# Designing a minibinder for a Devosia DUF6898 domain-containing protein

Target, the DUF6898 domain-containing protein from Devosia: MTSGEVLFEFVQLGQQMRVAAIHADTGTEVVVITPRSASRAQMQQLALAKLRMKLGDTPEPPKRLF

Starting binder: MSFKELERELFLLMLRMMSPELFEYWDRFYDEFLEEVRREAREAGKPLSEEEYDEIYDRVSRKYYKEWREKIEKFKKKLQ

Predicted starting complex, target first:
């Protein structure tokens, strides 16, 4: 089960970048602040890693009553 | 070493470790740091130029420099 897109938004904040990664299926959003000197690939890699951690911190699935 | 260099080092360390502990510290430090920057900017009582904002950013960053450096060194030891 791997369906779902991740969308990225990049906004320059002076000497930093605000990089948002949004998981389309759940609407989960994370933000990282990166140096402007980082490559776009590095920014996306870090934001995606943070998103996966937040998704992995989701509470356990409901247990079956039986 | 400048605060910008520390930020770059932290960013590269985050990419190498991708550790939940390091992400938590990074988020908390940035949230606290940026909130203090915004608070001081508001105390000016006027809209600030980009240069004036950067000056506040640099000044507040000096308060956090030692703590950030210590954290970076702690996490570097975990890579050993």
């Amino acid at each position: 089960m791997t369906s779902g897109e991740v969308l990225f938004e990049f906004v320059q904040l002076g000497q930093q970048m605000r990089v948002a990664a949004i998981h389309a299926d759940t609407g989960t959003e994370v933000v990282v602040i990166t140096p402007r000197s980082a490559s776009r690939a590095q920014m996306q890699q870090l934001a995606l890693a943070k998103l996966r951690m937040k998704l992995g911190d989701t509470p356990e699935p409901p247990k079956r009553l039986f | 070493m400048s605060f910008k260099e520390l930020e770059r080092e932290l960013f590269l360390l985050m990419l190498r470790m991708m550790s939940p502990e390091l992400f938590e510290y990074w988020d908390r430090f940035y949230d606290e740091f940026l909130e203090e920057v915004r608070r001081e900017a508001r105390e000016a009582g006027k809209p600030l130029s980009e240069e004036e904002y950067d000056e506040i950013y640099d000044r507040v960053s000096r308060k956090y420099y030692k703590e950030w450096r210590e954290k970076i060194e702690k996490f570097k030891k975990k890579l050993q």

All structures and binding outcomes here are computed predictions, not measurements.

## Trial 1: phenylalanine 23 to valine, tyrosine 57 to asparagine

Problem: Are these binder changes predicted to compromise recognition of the target?

Solution: No, predicted recognition is about the same. Both replace aromatic rings with smaller groups, but neither design can be placed reliably on the target, so contacts offer no explanation. The starting binder remains the working design.

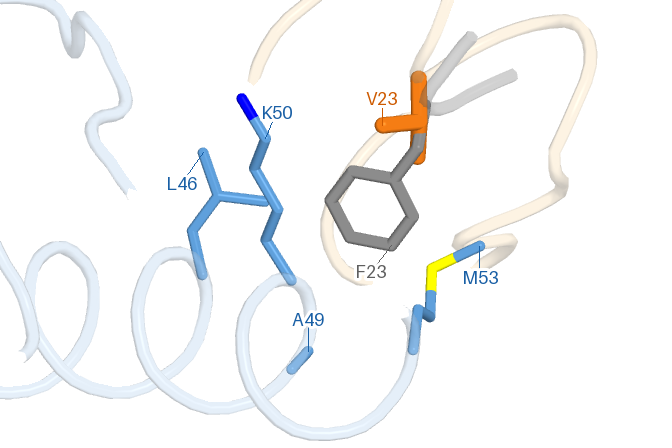
Phenylalanine 23 to valine, with the old side chain gray, the new one orange, and target Leu46, Ala49, Lys50 and Met53 blue. The close-ups each come from a single predicted structure, whose polar contacts are dashed; a bond that most other predictions lack is treated as absent in the text.

## Trial 2: phenylalanine 11 to serine, leucine 15 to tyrosine, tryptophan 26 to valine, tyrosine 30 to isoleucine

Problem: True or false: this variant is expected to outperform the working design in binding.

Solution: False, it is expected to underperform and is dropped. Removing rings from helices 1 and 2 may cost useful nonpolar surface, though neither design has a dependable placement to confirm this.

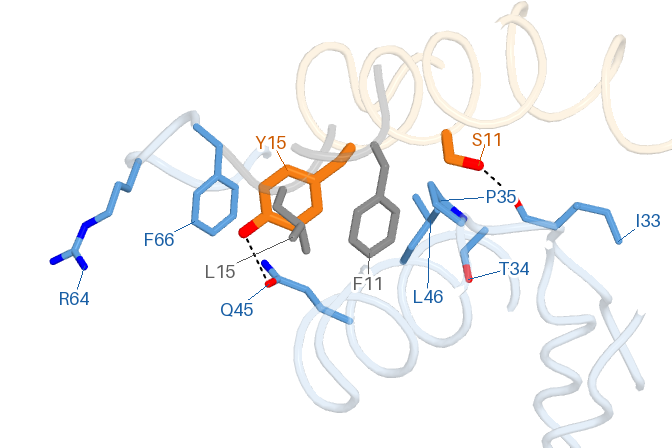
Phenylalanine 11 to serine and leucine 15 to tyrosine, with target Thr34, Pro35, Gln45 and Leu46.

## Trial 3: glutamate 7 to phenylalanine, glutamate 52 to aspartate, tyrosine 57 to phenylalanine

Problem: How would you characterise the impact on the bound state?

Solution: The modelled bound state is stabilised, and this becomes the working design. A definite interface emerges: binder Phe7 lies against target Gln16, Ile33, Thr34 and Pro35, and binder Phe57 against target Leu13 and Gln16. Binder Asp52 makes no lasting contact. Shedding a charge and a hydroxyl plausibly suits these partly nonpolar target strands.

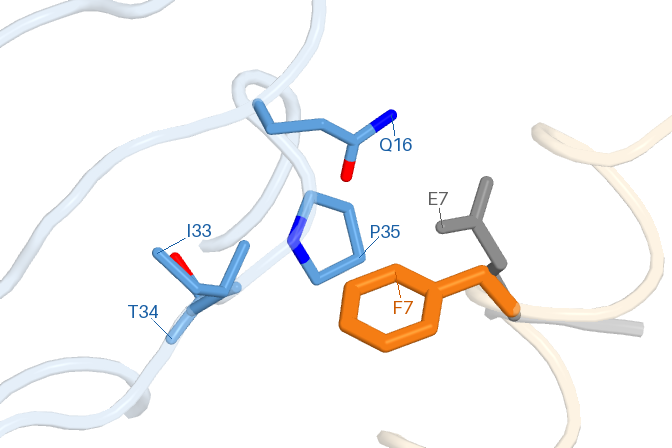
Glutamate 7 to phenylalanine, with target Gln16, Ile33, Thr34 and Pro35.

## Trial 4: arginine 8 to tryptophan, phenylalanine 11 to lysine, leucine 12 to glutamine, methionine 14 to asparagine

Problem: Relative to the working design, is predicted binding tighter or looser?

Solution: Far looser in the prediction, so the variant is discarded. It has no reliable placement. Binder Phe11 had covered target Thr34, Pro35, Ala38, Gln42 and Leu46, and binder Met14 also met that leucine. Charged lysine and polar asparagine probably suit this largely nonpolar patch poorly.

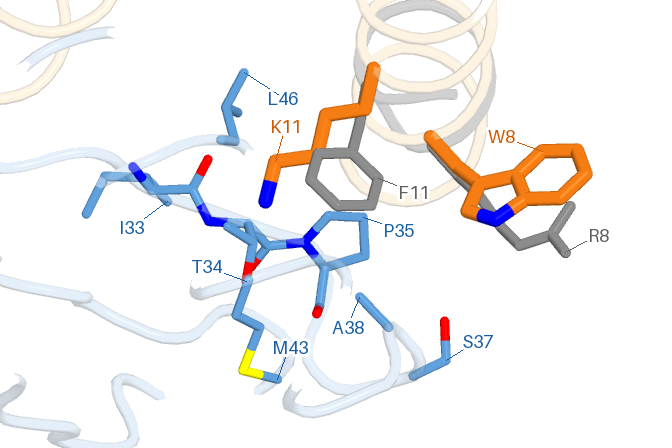
Phenylalanine 11 to lysine and arginine 8 to tryptophan, overlaid on the earlier pose, with target Pro35, Ala38 and Leu46.

## Trial 5: leucine 34 to valine, aspartate 54 to tyrosine

Problem: Does this pair compromise recognition?

Solution: Yes, predicted recognition is compromised, and the working design stays. Binder Leu34 had touched target Ile33, while binder Asp54 hydrogen-bonded to the backbone of target Gln15. Valine may be too short and tyrosine too bulky for those roles, though the variant's placement is uncertain.

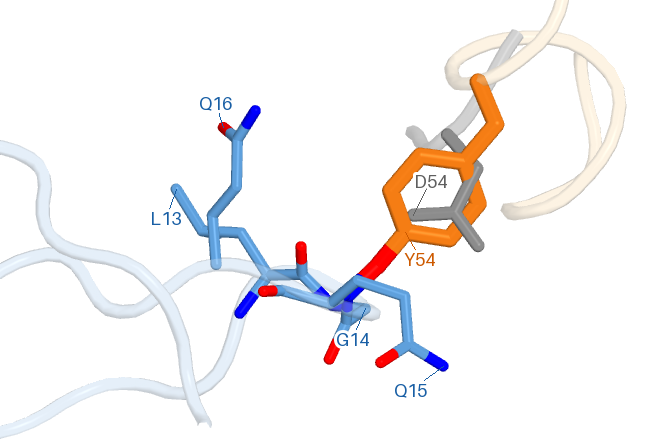
Aspartate 54 to tyrosine, with target Leu13, Gly14, Gln15 and Gln16.

## Trial 6: leucine 15 to threonine, phenylalanine 23 to leucine, aspartate 54 to tyrosine

Problem: True or false: this variant is predicted to bind better than the working design.

Solution: False, it is predicted to bind far worse and is set aside. No dependable complex emerges. Binder Leu15 and Phe23 had together lined the target helix from Gln42 to Met53, which smaller side chains may cover poorly. Binder Asp54, with its hydrogen bond, is also removed again.

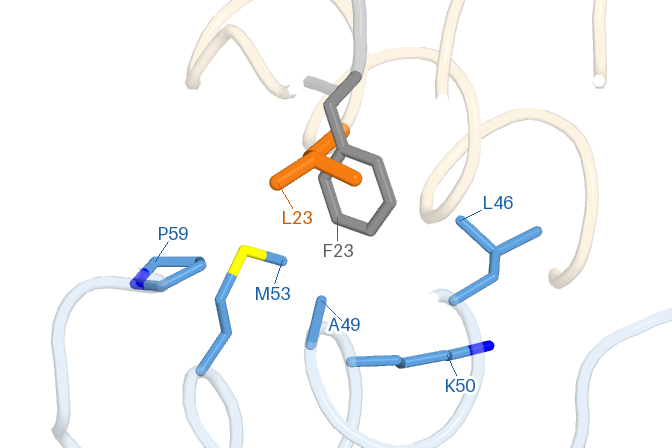
Phenylalanine 23 to leucine, with target Leu46, Ala49, Lys50 and Met53.

## Trial 7: arginine 8 to phenylalanine, phenylalanine 23 to methionine, tyrosine 30 to glycine, glutamate 50 to aspartate

Problem: What do these changes do to the bound state?

Solution: The modelled bound state is greatly stabilised, and all four carry forward. Binder Phe8 keeps contact with target Pro35 and adds Ala38, while binder Met23 retains phenylalanine's partners. Binder Gly30 gives up tyrosine's packing on target Val32 and most of that on Ile33, but binder Trp26 gains a hydrogen bond to that isoleucine's backbone. Perhaps removing the ring lets helix 2 approach the strand. The gain comes even though the shorter binder Asp50 loses a hydrogen bond to target Gln15 and a salt bridge to target Arg36.

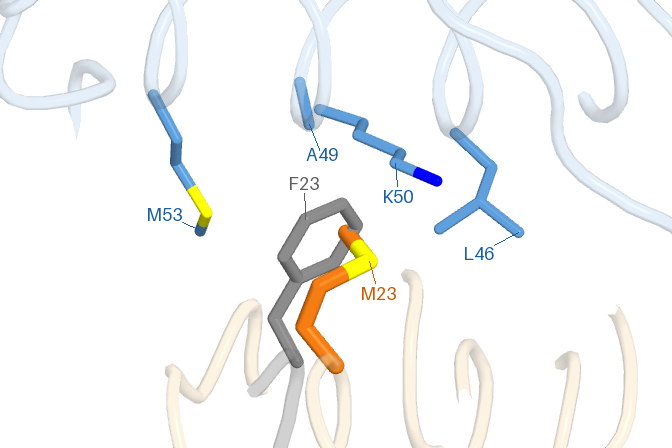
Phenylalanine 23 to methionine, with the old binder overlaid on the new pose beside target Leu46, Ala49, Lys50 and Met53.

## Trial 8: tyrosine 53 to lysine, phenylalanine 57 to tyrosine

Problem: Is this variant expected to bind more tightly or loosely than the working design?

Solution: Looser binding is expected, so neither change is kept. Binder Tyr53 covered target Leu13 and Gly14, whereas lysine reaches only the leucine. Binder Tyr57 still meets target Gln16. Losing one ring or adding a hydroxyl to the other may outweigh hydrogen bonds gained elsewhere.

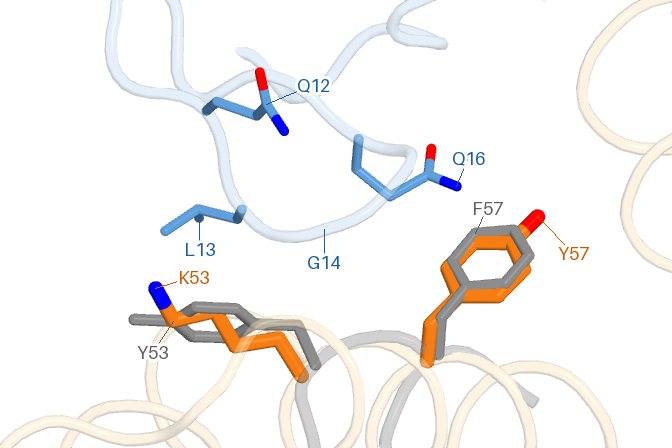
Tyrosine 53 to lysine and phenylalanine 57 to tyrosine, with target Leu13, Gly14 and Gln16.

## Trial 9: phenylalanine 8 to threonine, leucine 15 to glutamine, phenylalanine 33 to aspartate, aspartate 50 to glycine

Problem: Do these changes compromise recognition?

Solution: Yes, predicted recognition suffers severely, and they are dropped. The binder no longer settles reliably. Its Phe8 had met target Pro35 and Ala38, its Leu15 the target helix, and its Phe33 target Leu13 and Ile33. Polar replacements are probably costly to bury there, and glycine lacks the side chain of binder Asp50, which touched target Gly14.

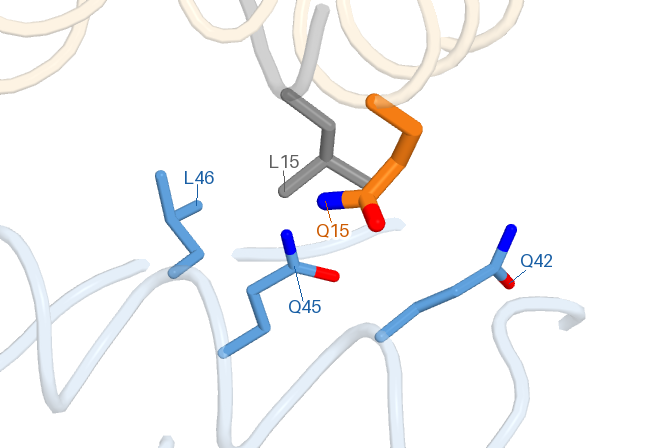
Leucine 15 to glutamine, with target Gln42, Gln45 and Leu46.

## Trial 10: lysine 4 to glutamine, phenylalanine 7 to arginine, phenylalanine 11 to tyrosine, arginine 16 to glutamine

Problem: True or false: this variant would beat the working design in predicted binding.

Solution: False, it is predicted to fall far short and is rejected. The binder shifts, and its Tyr11 keeps only target Leu46 from phenylalanine's broad patch. Binder Gln4 and Arg7 hydrogen-bond to target Gln16, apparently a poor exchange for aromatic packing along target Ile33, Thr34 and Pro35.

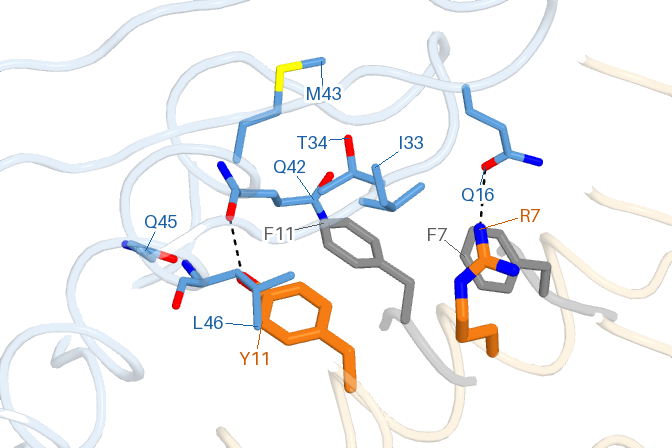
Phenylalanine 11 to tyrosine and phenylalanine 7 to arginine, with target Gln16, Ile33, Thr34 and Leu46.

## Trial 11: phenylalanine 7 to glutamate, methionine 18 to proline, phenylalanine 57 to tyrosine

Problem: How does the bound state respond?

Solution: It is strongly destabilised in the model, so the working design stands. Binder Glu7 hydrogen-bonds to target Gln16 but loses target Ile33 and Thr34. In the binder's loop, Met18 had rested on target Gln45, Ala49 and Pro62, whereas short, rigid proline only grazes target Ala49 and Met53. Binder Tyr57 keeps its partner. Thinner packing is a likely cause.

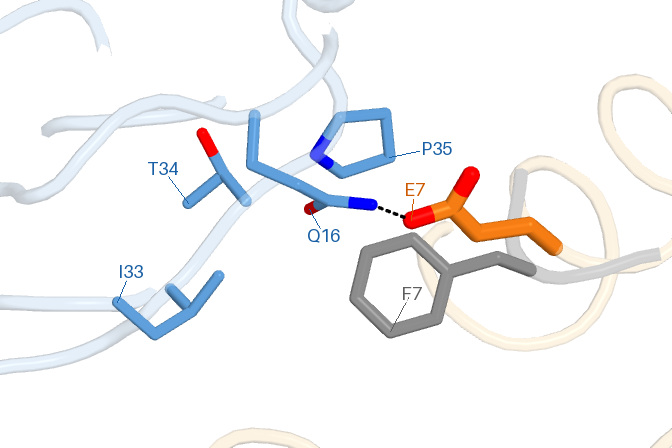
Phenylalanine 7 to glutamate, with target Gln16, Ile33, Thr34 and Pro35.

## Trial 12: methionine 14 to leucine, proline 20 to lysine

Problem: Compared with the working design, is computed binding tighter or looser?

Solution: Computed binding is tighter, and both changes are adopted. Binder Leu14 meets target Leu46 as methionine did, and binder Lys20 brushes target Met53, where proline had no steady partner. These contacts explain little, though the less flexible leucine may lose less freedom on binding.

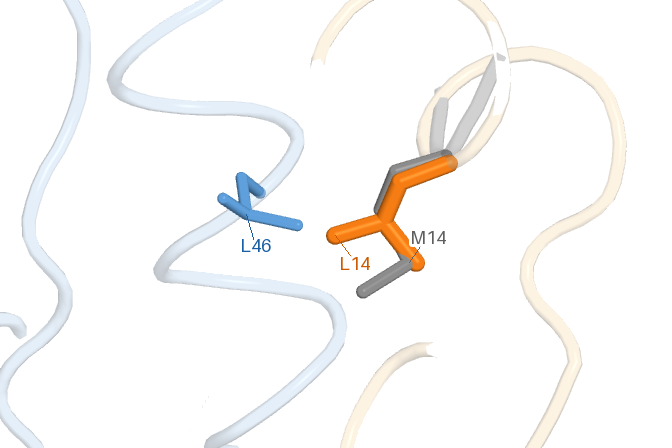
Methionine 14 to leucine, with target Leu46.

## Trial 13: lysine 4 to arginine, methionine 18 to proline, tyrosine 53 to lysine, lysine 74 to glutamate

Problem: Is recognition compromised by this set?

Solution: Yes, predicted recognition declines, and the set is discarded. Binder Pro18 gives up methionine's packing on target Gln45, Leu46 and Ala49, and binder Lys53 again loses target Gly14. These losses probably matter more than binder Arg4, which skims target Gln15 and Gln16, or binder Glu74, which has no steady partner.

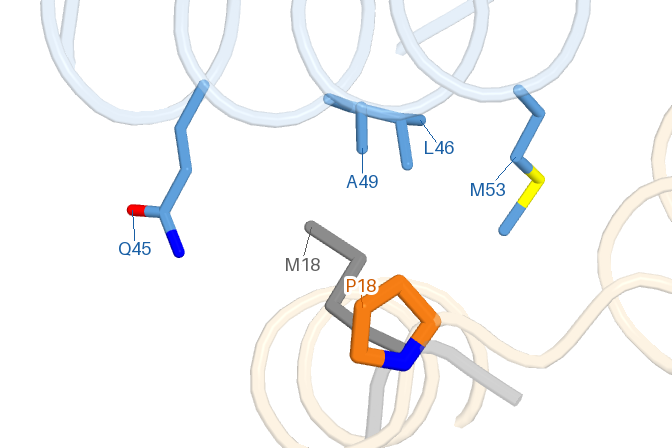
Methionine 18 to proline, with target Gln45, Leu46, Ala49 and Met53.

## Trial 14: lysine 4 to arginine, arginine 39 to lysine, valine 60 to leucine, tyrosine 64 to histidine

Problem: True or false: this variant is expected to bind better than the working design.

Solution: True, better binding is expected, and all four changes are kept. Binder Arg4 rests on target Gln15 as lysine did, and the other three make no lasting target contact. Elsewhere, binder Asp50 gains hydrogen bonds to target Gln12 and the Gly14 backbone, and the backbone of binder Leu15 bonds to target Gln45. The benefit may be indirect, through adjusted helix packing.

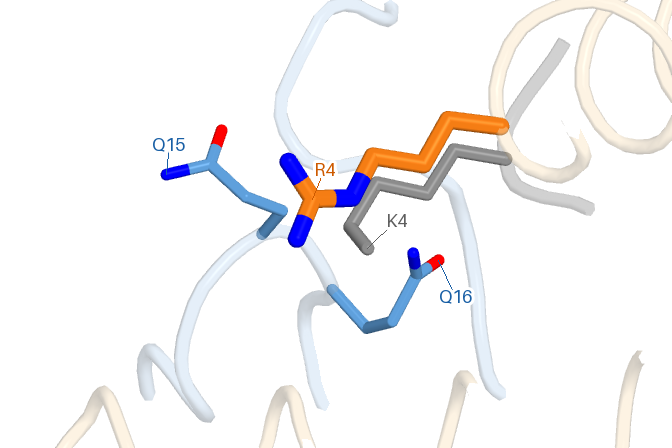
Lysine 4 to arginine, with target Gln15 and Gln16.

## Trial 15: arginine 4 to tyrosine, methionine 18 to threonine, tryptophan 26 to tyrosine, aspartate 54 to threonine

Problem: How would you describe the effect on the bound state?

Solution: The predicted bound state is greatly destabilised, and nothing carries forward. Binder Tyr4 still meets target Gln15, and binder Tyr26 preserves the hydrogen bond to target Ile33. The threonines look more costly: binder Thr18 loses target Gln45 and Ala49, and binder Thr54 leaves the target's Gly14–Gln15 loop. Binder Asp50 also loses its hydrogen bonds.

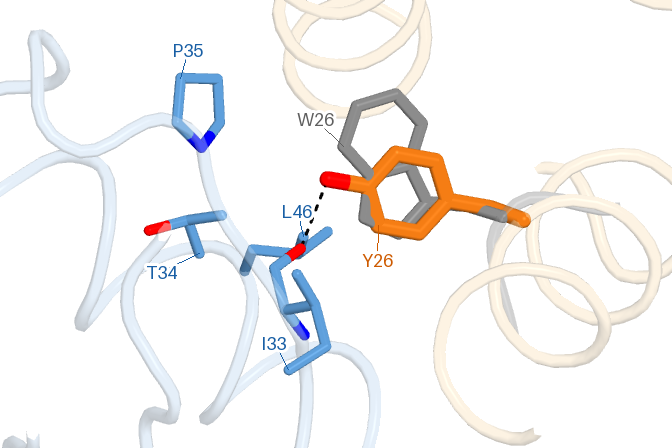
Tryptophan 26 to tyrosine, with target Ile33, Thr34, Pro35 and Leu46.

## Trial 16: phenylalanine 11 to histidine, leucine 12 to valine, methionine 18 to phenylalanine, leucine 34 to phenylalanine

Problem: Is this a tighter or looser predicted binder than the working design?

Solution: It is predicted to be much looser and is rejected. Binder His11, smaller and more polar than phenylalanine, retains only target Pro35. That loss plausibly dominates, since binder Phe18 keeps methionine's partners and binder Phe34 spreads from target Ile33 onto Leu13, Arg18, Val31 and Val32. Binder Val12 loses only a glancing contact.

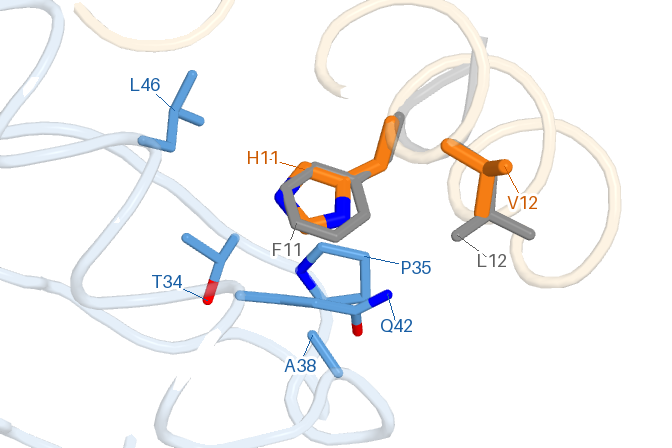
Phenylalanine 11 to histidine and leucine 12 to valine, with the old binder overlaid on the new pose beside target Pro35, Gln42 and Leu46.

## Trial 17: aspartate 31 to alanine, phenylalanine 33 to tyrosine, leucine 34 to lysine, phenylalanine 57 to tyrosine

Problem: Does this combination compromise recognition?

Solution: Yes, modelled recognition weakens, and the working design stays. Binder Tyr33 keeps target Ile33 but loses Leu13 and Gln16, while binder Lys34 loses leucine's contact with target Ile33. Added hydroxyls and charge probably suit this hydrophobic strand face poorly.

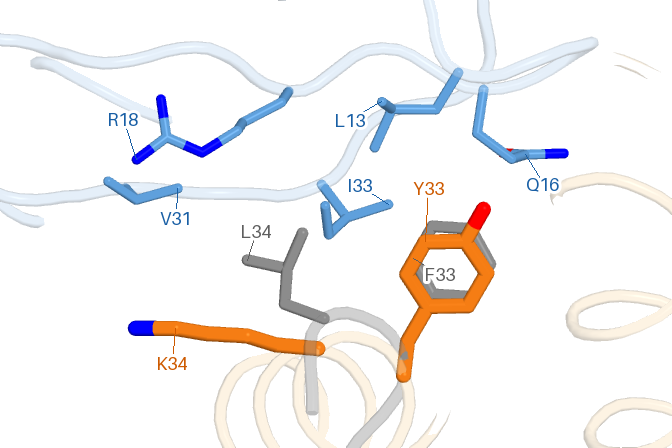
Phenylalanine 33 to tyrosine and leucine 34 to lysine, with target Leu13, Gln16 and Ile33.

## Trial 18: leucine 15 to threonine, phenylalanine 33 to isoleucine, tyrosine 53 to leucine, aspartate 54 to threonine

Problem: True or false: this variant would outperform the working design in computed binding.

Solution: False, computed binding is far weaker, and it is dropped. Binder Thr15 keeps its backbone hydrogen bond but loses packing on target Gln42, Gln45 and Leu46. Binder Leu53 retains tyrosine's partners, yet binder Ile33 and Thr54 scarcely reach the target, and binder Asp50 detaches. The damage seems spread across the interface.

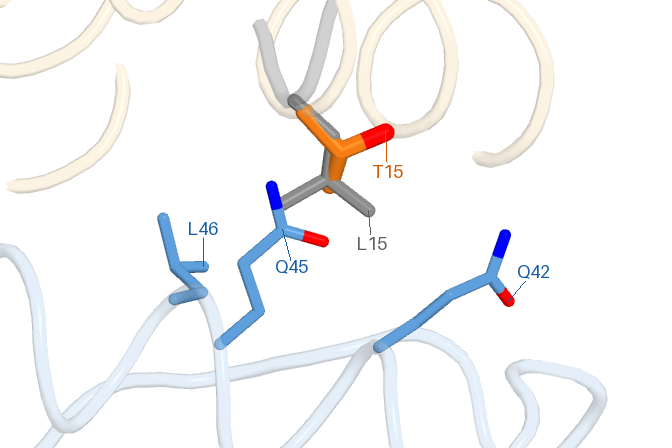
Leucine 15 to threonine, with target Gln42, Gln45 and Leu46.

## What this target wants from a binder

The best design combines the changes from trials 3, 7, 12 and 14. Its interface is modelled with confidence, and it is predicted to bind far better than the start.

Final binder: MSFRELFFELFLLLLRMMSKELMEYWDRFGDEFLEEVRKEAREAGKPLSDEDYDEIFDRLSRKHYKEWREKIEKFKKKLQ

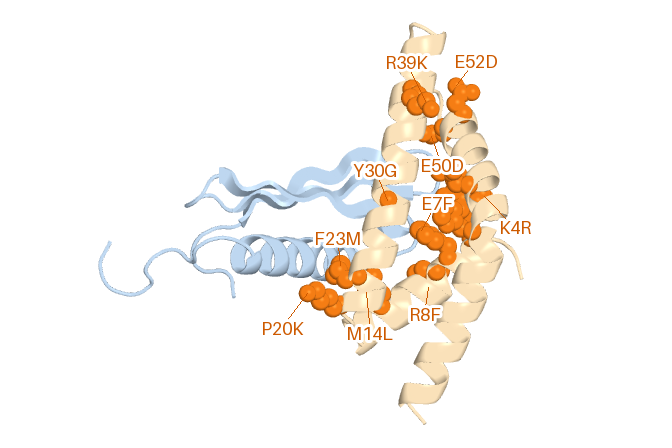
The final complex, with the target pale blue, the binder pale orange, and side chains that differ from the start as orange spheres.

Because changes came in groups, preferences at single positions are inferences. The predictions favor broad nonpolar coverage. Binder Phe7, Phe8 and Phe11 gather around target Pro35, with the last also reaching the target helix. Binder Leu14, Leu15, Met18 and Met23 cover that helix around target Leu46 and Ala49. Binder Phe33, Leu34, Tyr53 and Phe57 cover the strands at target Leu13, Gln16 and Ile33.

The favored polar contacts are specific. Binder Trp26 donates a hydrogen bond to the backbone of target Ile33, perhaps helped by the small binder Gly30. Binder Asp27 pairs with target Lys50, and the short, acidic binder Asp50 and Asp54 hold the backbone of the target's Gly14–Gln15 loop.

The predictions disfavor combinations that put polar or charged groups at binder positions 7, 11, 15, 33 or 34, proline or threonine at 18, or lysine at 53, or that replace Asp54. Even tyrosine in place of binder Phe11, Phe33 or Phe57 appears only in variants predicted to bind more weakly.